Editing an antibody Fv against a Moritella DUF3297 family protein

The target was a DUF3297 family protein from Moritella, or possibly one domain of it.

Target sequence: MNDTTSKPALPDHLSGNPRSPHHDEAVFQFDIGIMLNGKERFDVEEYCISEGWVKVPSHKALDRRGQPLMMTMKGKVEAFYK

Starting heavy (HC) and light (LC) chains, each numbered sequentially: VH: QVQLVQSGAEVKKPGSSVKVSCKASGGRLILFLISWVRQAPGQGLEWMGWIFPILDKINYAQKFQGRVIITADESSNTAYMELNSLKSEDTAVYYCAKTANDQVVIDLEGYDVYADIWGQGTMVTVSS VL: DIVLTQTPLSLPVSLGDQASISCRSSQSLLSSNGNTYLHWYLQKPGQSPKLLIYKASNRDSGVPDRFSGSGSGTDFTLKISRVEAEDLGVYFCSQFRGFGPQTFGAGTKLELK

In silico complex, binder last:
């Protein structure tokens, strides 16, 4: 019935952070592409399609702990398997 | 509260340059879109350009293209506007203004980008 | 470029009058998300401009409810229900949408008769 290589449906909300309730190890066995406003991004750490945002680290600013400042970028989000 | 404090008044000769500073306090300037607007005596508001440092985006009004340089320095929390080749018509009060957003939420369509805090203005007088 | 045309350019009033200021845009300021990117500023004598109304109808924090903005598309109105002395100055409409140019109307001077 199901192929062992079948890909699970990409969720509406997905985080690359293993501690997030939106983390899903099954989907991360595959290469995932993210489009924001029709342009592919390669730096997305979390997305939500229904709410229309991605989270990306800044290369220009640090947070209070010295880590890259996380930015929320709003727009039309599409996720797909590569 | 975010405040924008600008450098003091300047008197300049034609052909020289001026560099006006805009220091932010109560917020991180790198997160703001900073717009520069001038007002000649008795006249309306004229947009000169803006900078959005976190995205490395700058936009200059066509009238000032080639004469204006807008920069930002994160370490001093200060934006700058430099206007070159000054003419008597450049006599004006120069304002900086920031967008309403002070959080790291960026609308790439720019729908929530409108100026809410203005600096006190810098009078630049160009006379021979 | 978008052109904003304000009328009137001068509006003499008595204190307590209702005042109405018009701003017309050469292009629609309504975006596909349903928001309208027209803003109103007041510049009191000797002061910097201050935001009054953003996105056509939303009052900025601390702006009294006697100020109201309305309109969509290309035609916009700022109303003051009862003018007070502190309301005197020049009113500017402005459009600022996204990463494009910012533009201003020519201003409307609200002044005593």
């Amino acid at each position: 019935m199901n192929d062992t290589t079948s890909k699970p449906a990409l969720p509406d909300h997905l985080s690359g952070n293993p501690r997030s309730p939106h983390h899903d190890e099954a989907v991360f066995q595959f290469d995932i592409g993210i489009m924001l406003n029709g342009k592919e991004r390669f730096d997305v750490e979390e997305y939500c399609i229904s709410e229309g945002w991605v989270k990306v680290p800044s290369h220009k600013a640090l947070d209070r702990r010295g880590q890259p400042l996380m930015m929320t970028m709003k727009g039309k989000v599409e996720a797909f398997y590569k | 509260q975010v405040q924008l404090v600008q450098s003091g008044a300047e008197v300049k000769k034609p052909g020289s340059s001026v560099k006006v500073s805009c220091k932010a306090s109560g917020g991180r300037l790198i997160l703001f879109l900073i717009s520069w607007v001038r007002q000649a005596p008795g006249q309306g508001l004229e947009w000169m350009g803006w900078i959005f440092p976190i995205l490395d985006k700058i936009n200059y009004a066509q009238k000032f293209q080639g004469r204006v340089i807008i920069t930002a320095d994160e370490s001093s929390n200060t934006a700058y506007m430099e206007l070159n080749s000054l003419k008597s018509e450049d006599t004006a009060v120069y304002y900086c203004a920031k967008t309403a957003n002070d959080q790291v939420v960026i609308d790439l369509e720019g729908y929530d980008v409108y100026a809410d805090i203005w600096g006190q203005g810098t009078m630049v007088t160009v006379s021979s | 470029d978008i052109v904003l045309t304000q009328t009137p350019l001068s509006l003499p009033v008595s204190l307590g009058d209702q005042a109405s200021i018009s701003c017309r845009s050469s292009q629609s300021l309504l975006s596909s998300n349903g928001n309208t990117y027209l803003h109103w500023y007041l510049q009191k004598p000797g002061q910097s401009p201050k935001l009054l109304i953003y996105k056509a109808s939303n009052r900025d924090s601390g702006v009294p409810d006697r100020f109201s903005g309305s309109g969509s598309g290309t035609d916009f109105t700022l109303k003051i229900s009862r003018v007070e002395a502190e309301d005197l100055g020049v009113y500017f409409c402005s459009q600022f949408r996204g990463f494009g140019p910012q533009t201003f109307g020519a201003g409307t001077k609200l002044e005593l008769k």

Every structure and binding outcome here came from computation, and none was measured.

The first variant changed HC Ile106 to Phe, and I'd call it neutral for predicted binding. In CDR-H3, Ile106 had formed backbone hydrogen bonds with Thr72 and Lys74 on a target strand. Phe kept those bonds and added packing against target Met71 and Met73. An aromatic ring suits flexible, nonpolar methionines, but the added contact brought no clear gain here. The starting design remained the reference, the best design so far.

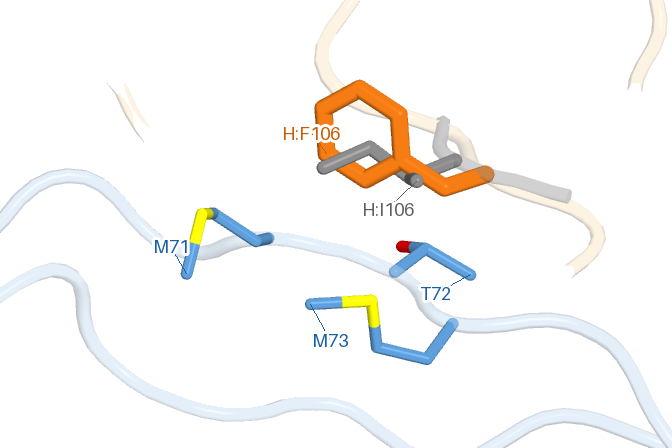
HC Ile106 to Phe beside target Met71, Thr72 and Met73, with the old side chain in gray, the new one in orange and the target's residues in blue. These views use one predicted model apiece and draw its polar contacts as dashes; the text follows the consensus of the predictions, so the two can differ.

I evaluated HC Pro53 to Arg, HC Tyr111 to Phe and LC Gln102 to Met together. This variant was predicted to bind more weakly than the reference and was dropped. Pro53, in CDR-H2, had only grazed target Lys60, and the other two positions, in CDR-H3 and CDR-L3, had no stable contact with the target. The variant could not be placed reliably, so its contacts were unknown. Arg may have been repelled by Lys60, though any of the edits could have altered a loop.

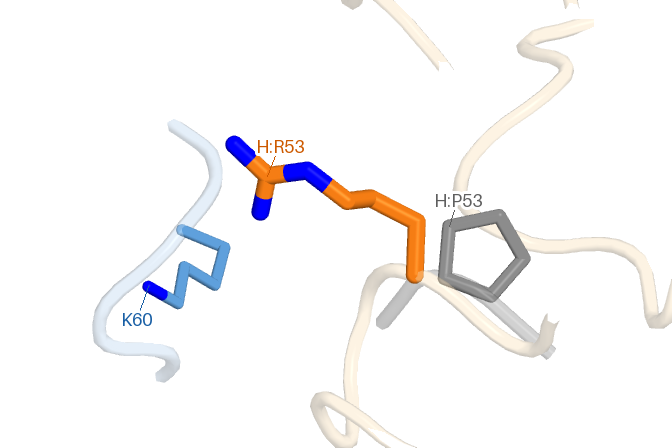
HC Pro53 to Arg, shown with target Lys60.

HC Leu31 to Asn, HC Ile106 to Leu and HC Glu109 to Asp, when placed in the reference, shifted predicted binding sharply downward. Leu31, in CDR-H1, had lightly touched target Leu69. Ile106 had paired with the target strand, and Glu109 had hydrogen bonded to target Asn37. No dependable model of the new complex emerged. The shorter Asp may have fallen short of Asn37, and Leu favors an extended backbone less than Ile does, but the causes could not be separated. None of the edits was kept.

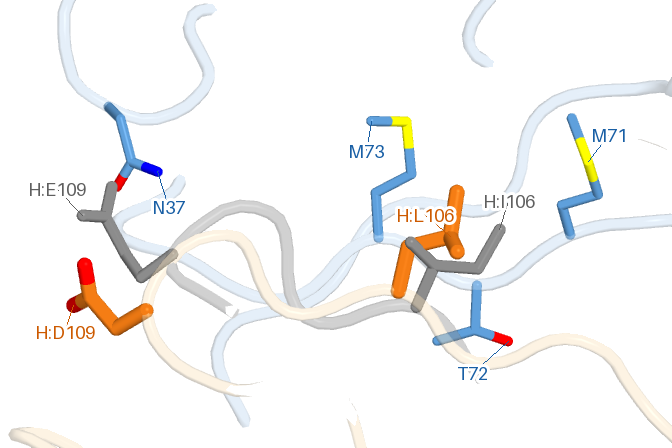
HC Ile106 to Leu and HC Glu109 to Asp, with target Asn37, Met71, Thr72 and Met73.

I'd call the combination of HC Ile54 to Met, HC Leu55 to Phe and HC Leu108 to Ile a heavy loser for predicted binding. In CDR-H2, Ile54 had rested against target Ser58 and Met71, while Leu55 brushed Met73. In CDR-H3, Leu108 had lain against target Leu36 and Met73. The variant's position on the target was uncertain. All three replacements were nonpolar, which suggested that shape mattered somewhere among these sites as well as hydrophobicity. The reference stood.

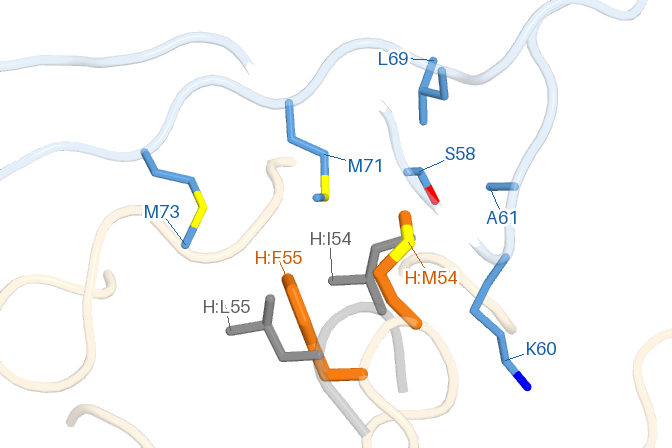
HC Ile54 to Met and HC Leu55 to Phe, with target Ser58, Lys60, Ala61, Leu69, Met71 and Met73.

Next I evaluated HC Pro53 to Tyr, HC Ile106 to Phe and HC Val113 to Ala. This variant was predicted to bind more strongly and became the reference. Tyr53 packed against target Lys60, which Pro had hardly reached, and a ring is a good partner for the long carbon chain of a lysine. Phe106 kept the backbone bonds and lay against target Met73. Position 113, in CDR-H3, had no steady contact before or after.

Nearby, HC Ile54 gained contact with target Ala61 and Leu69, HC Val105 gained Thr72, and HC Ile30 lost Lys60. Since Phe106 alone had been neutral, the gain probably needed at least one of the other edits. All three were carried forward.

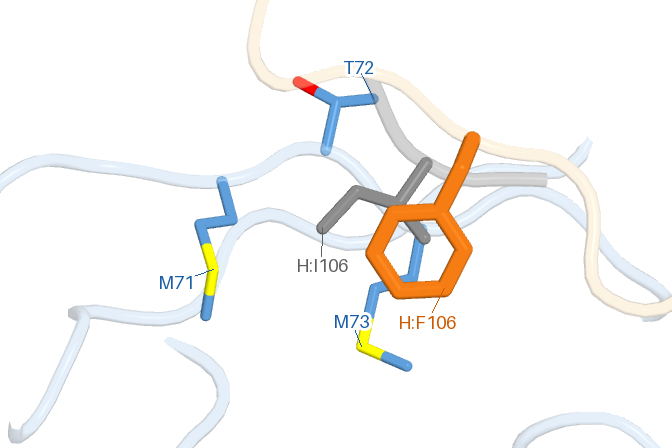
HC Ile106 to Phe, with target Met71, Thr72 and Met73.

Putting HC Tyr53 to Lys, HC Leu55 to Met and HC Asp56 to Asn into the reference greatly weakened predicted binding. Tyr53 and Asp56 had both packed against target Lys60, with Asp56 also forming a salt bridge to it, and Leu55 had touched Met71. The new contacts could not be modelled with confidence. The edits removed a negative charge and added a positive one beside a target lysine, so an electrostatic penalty seemed plausible. The variant was set aside.

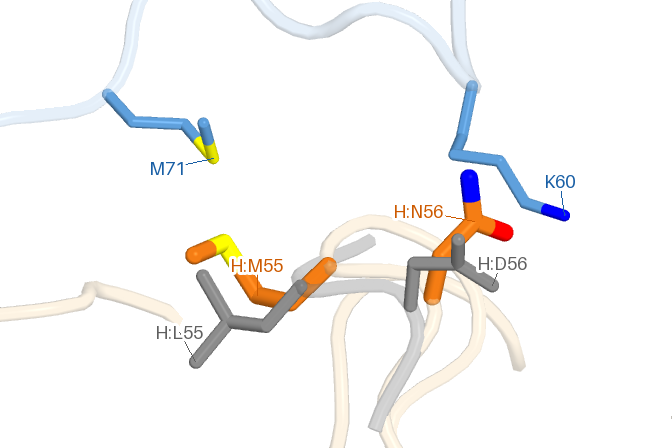
HC Leu55 to Met and HC Asp56 to Asn, overlaid on the reference's pose with target Lys60 and Met71.

I'd call HC Leu31 to Ile a winner for predicted binding, and it entered the reference. Leu31 had barely reached target Leu69, and Ile31 made no steady contact at all. Its neighbor HC Ile30, however, now packed against target Ala61. The benefit may have been indirect, with the beta-branched side chain adjusting how CDR-H1 sat.

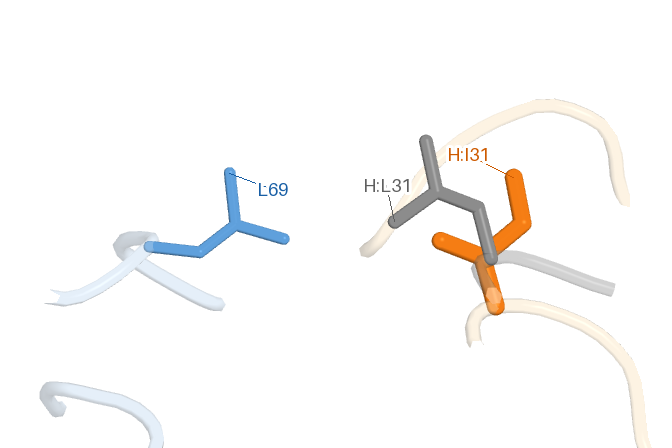
HC Leu31 to Ile, shown with target Leu69.

I evaluated HC Tyr53 to Ser, HC Phe106 to Ile and LC Ala56 to Gly. This variant was expected to bind about as strongly as the reference, which stayed in place. Ser53 only skimmed target Lys60, but HC Ile30 regained contact with that lysine, perhaps making up for the missing ring. Ile106 kept both the backbone bonds and the packing on target Met73, while HC Ile54 lost Ala61. The LC position, in CDR-L2, had no stable target contact in either form. In this combination, the two aromatic residues were dispensable.

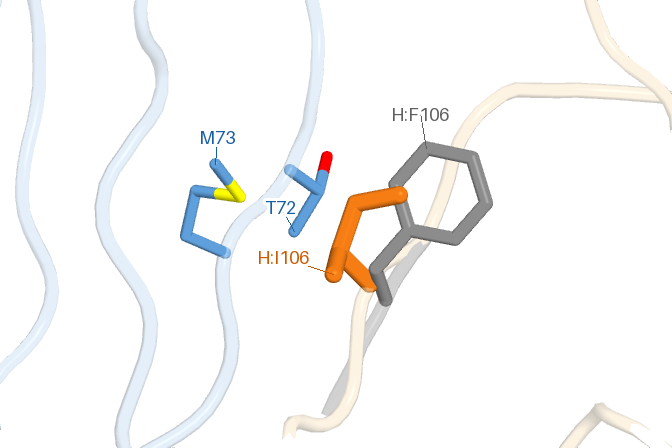
HC Phe106 to Ile, with target Thr72 and Met73.

HC Asp56 to Tyr, HC Val104 to Asn and HC Phe106 to Asp, once placed in the reference, moved predicted binding far in the unfavorable direction. Asp56 had supplied the salt bridge to target Lys60. Val104 and Phe106 had covered target Met71 and Met73, respectively, while pairing with the strand's backbone. No reliable pose was found. The variant gave up a charge pair and put polar groups where methionines had been covered, and either change could have been costly. It was discarded.

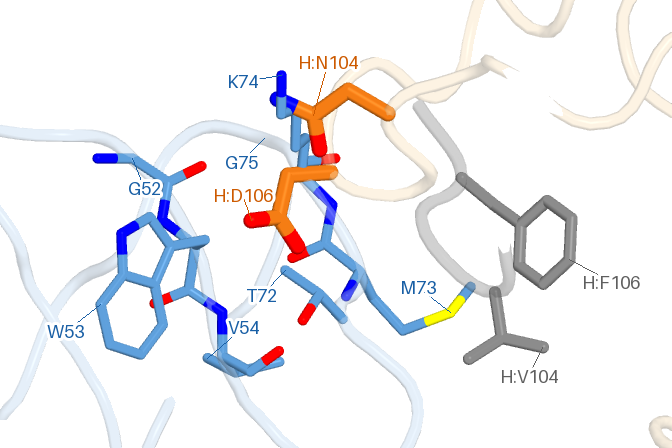
HC Phe106 to Asp and HC Val104 to Asn, overlaid on the reference's pose with target Gly52, Trp53, Val54, Thr72, Met73, Lys74 and Gly75.

I'd call HC Val104 to Leu a predicted winner, and it was carried forward. Val104 had packed against target Met71 and formed a backbone hydrogen bond with Thr72. Leu kept the bond but showed no steady side-chain packing in this model. A larger aliphatic group was chemically reasonable near target Leu69 and Met71, but the contacts did not explain the gain.

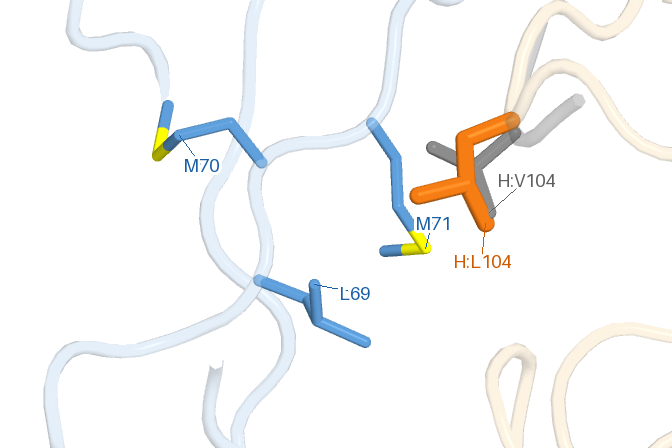
HC Val104 to Leu, with target Leu69, Met70 and Met71.

I evaluated HC Leu108 to Arg on its own. It was predicted to bind more weakly than the reference and was not kept. Leu108 had packed against target Leu36, whereas Arg lay against Asn37 instead. Trading a nonpolar pairing for a charged side chain with no salt bridge may have been the cost in this setting.

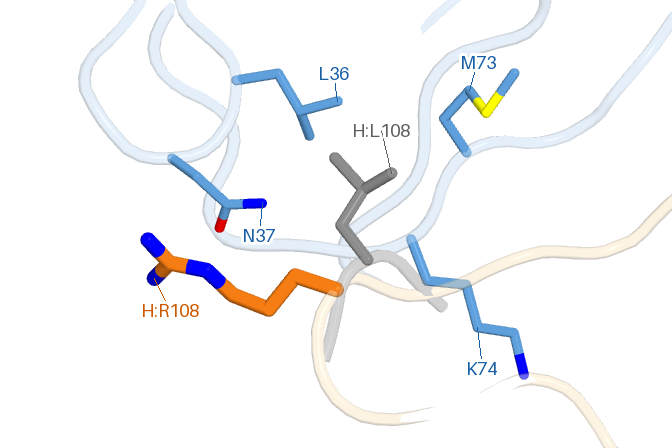
HC Leu108 to Arg, with target Leu36, Asn37, Met73 and Lys74.

HC Phe106 to Ile, placed alone in the reference, lowered predicted binding. In this reference Phe reached both target Met71 and Met73. Ile retained Met73 and the backbone bonds but lost Met71. The two residues had performed alike in the starting design, so the value of the ring appeared to depend on its surroundings, possibly including the new HC Leu104. Phe stayed.

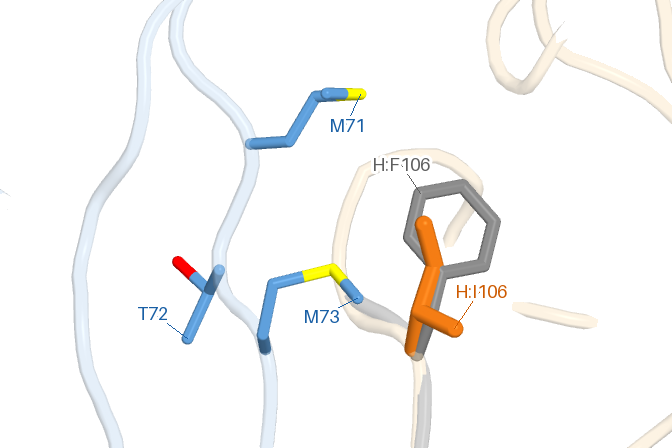
HC Phe106 to Ile, with target Met71, Thr72 and Met73.

I'd call HC Tyr53 to Arg, HC Leu108 to Arg and LC Gln102 to Met, taken together, a loser by a wide predicted margin. Tyr53 had packed against target Lys60 and Leu108 against Leu36, while Gln102 had no steady contact. The variant had no trustworthy pose. Arg108 had already been unfavorable in this reference, and a positive residue near Lys60 may have deepened the loss, although the LC edit could not be ruled out. The reference was unchanged.

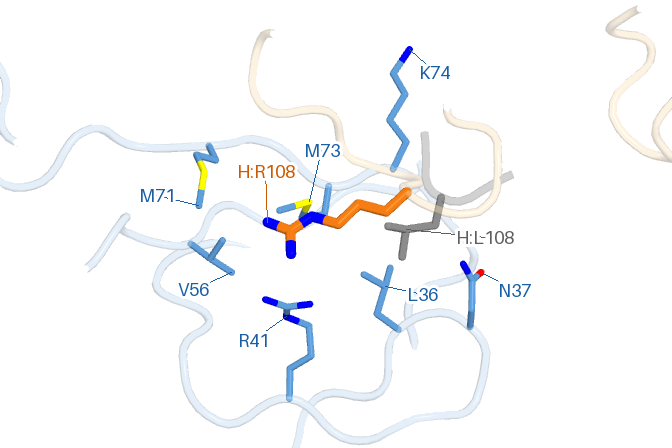
HC Leu108 to Arg, overlaid on the reference's pose with target Leu36, Asn37, Arg41, Val56, Met71, Met73 and Lys74.

I then evaluated HC Lys57 to Glu, HC Thr99 to Gly and HC Leu108 to Arg. This variant was predicted to bind more strongly, and all three edits entered the reference. Arg108 again exchanged target Leu36 for Asn37, and HC Leu55 lost its contact with Met71. Neither position 57 in CDR-H2 nor position 99 in CDR-H3 touched the target steadily before or after, so the contacts did not account for the gain.

Because Arg108 alone had hurt, one or both of the other edits probably outweighed it or changed its setting. Glu57 made the loop facing target Lys60 more negative, and Gly99 may have let CDR-H3 settle differently. Neither was tested alone.

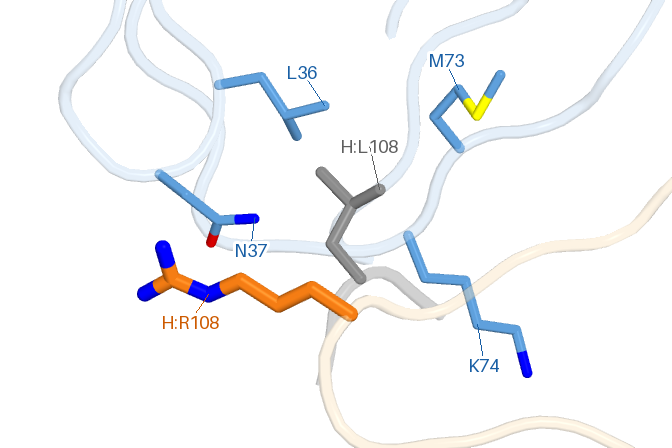
HC Leu108 to Arg, with target Leu36, Asn37, Met73 and Lys74.

HC Phe106 to Asn, when placed in the reference, cut predicted binding severely and was rejected. Phe had packed against target Met71 and Met73 while its backbone bonded to Thr72 and Lys74. With Asn, the complex could no longer be modelled confidently. Asn has the same backbone groups, so this single edit suggested that the strand pairing needed support from a nonpolar side chain.

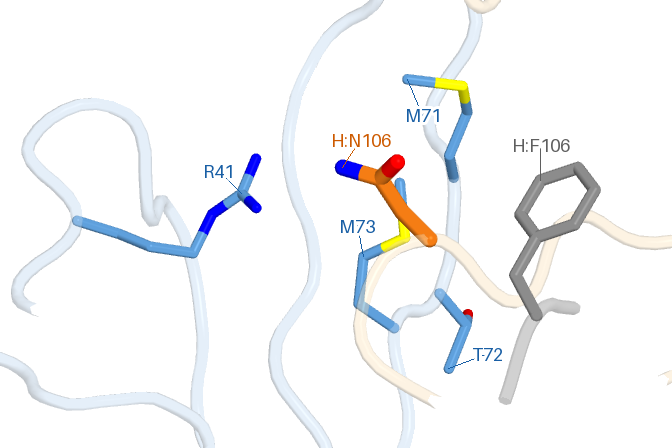
HC Phe106 to Asn, overlaid on the reference's pose with target Arg41, Met71, Thr72 and Met73.

The best design overall was the reference that took in Glu57, Gly99 and Arg108. It also carried Ile31, Tyr53, Leu104, Phe106 and Ala113, with every edit on the HC. It was predicted to bind far better than the starting design, and its interface was modelled with confidence.

Final sequences: VH: QVQLVQSGAEVKKPGSSVKVSCKASGGRLIIFLISWVRQAPGQGLEWMGWIFYILDEINYAQKFQGRVIITADESSNTAYMELNSLKSEDTAVYYCAKGANDQLVFDREGYDAYADIWGQGTMVTVSS VL: DIVLTQTPLSLPVSLGDQASISCRSSQSLLSSNGNTYLHWYLQKPGQSPKLLIYKASNRDSGVPDRFSGSGSGTDFTLKISRVEAEDLGVYFCSQFRGFGPQTFGAGTKLELK

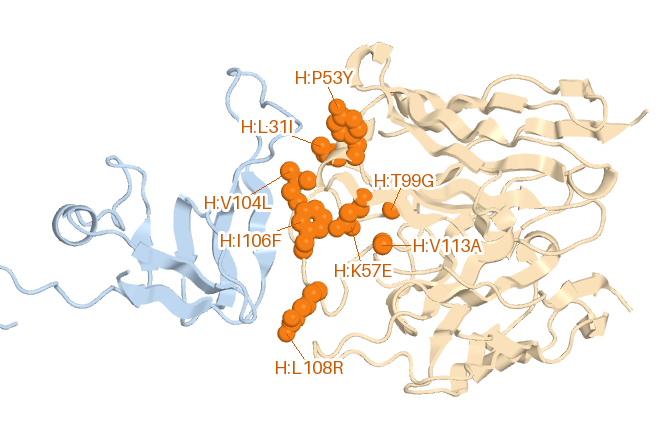
The whole final complex, with the target in pale blue, the binder in pale orange and the side chains that differ from the start as orange spheres.

For this target, the predictions favored a CDR-H3 that paired backbone to backbone with Thr72 and Lys74 and covered the surrounding nonpolar surface. In the final model, HC Leu104 packed against target Leu69 and Met71, HC Val105 against Thr72 and Lys74, and HC Phe106 against Met71 and Met73. Leu was preferred to Val at HC 104. HC 106 called for a sizable hydrophobic side chain, with Phe matching or beating Ile depending on context. Farther along, HC Asp107 lay against target Lys74 and HC Arg108 against Asn37, though that Arg was part of a gain only alongside HC Glu57 and Gly99.

The other anchor was the target loop around Lys60. The favored designs kept an acidic HC Asp56 for the salt bridge and an aliphatic HC Ile54, which in the final model touched target Ser58, Ala61, Leu69 and Met71. HC Tyr53 packed along Lys60, although Ser was tolerated in one combination. In CDR-H1, HC Arg28 hydrogen bonded to the backbone of target Leu62, and Ile was preferred to Leu at HC 31 despite making no steady contact itself.

The predictions argued most directly against a small polar residue at HC 106, and against Arg at HC 108 as a lone edit. They also disfavored every variant that put a positive charge at HC 53 or removed HC Asp56, though those edits were only ever tested alongside others.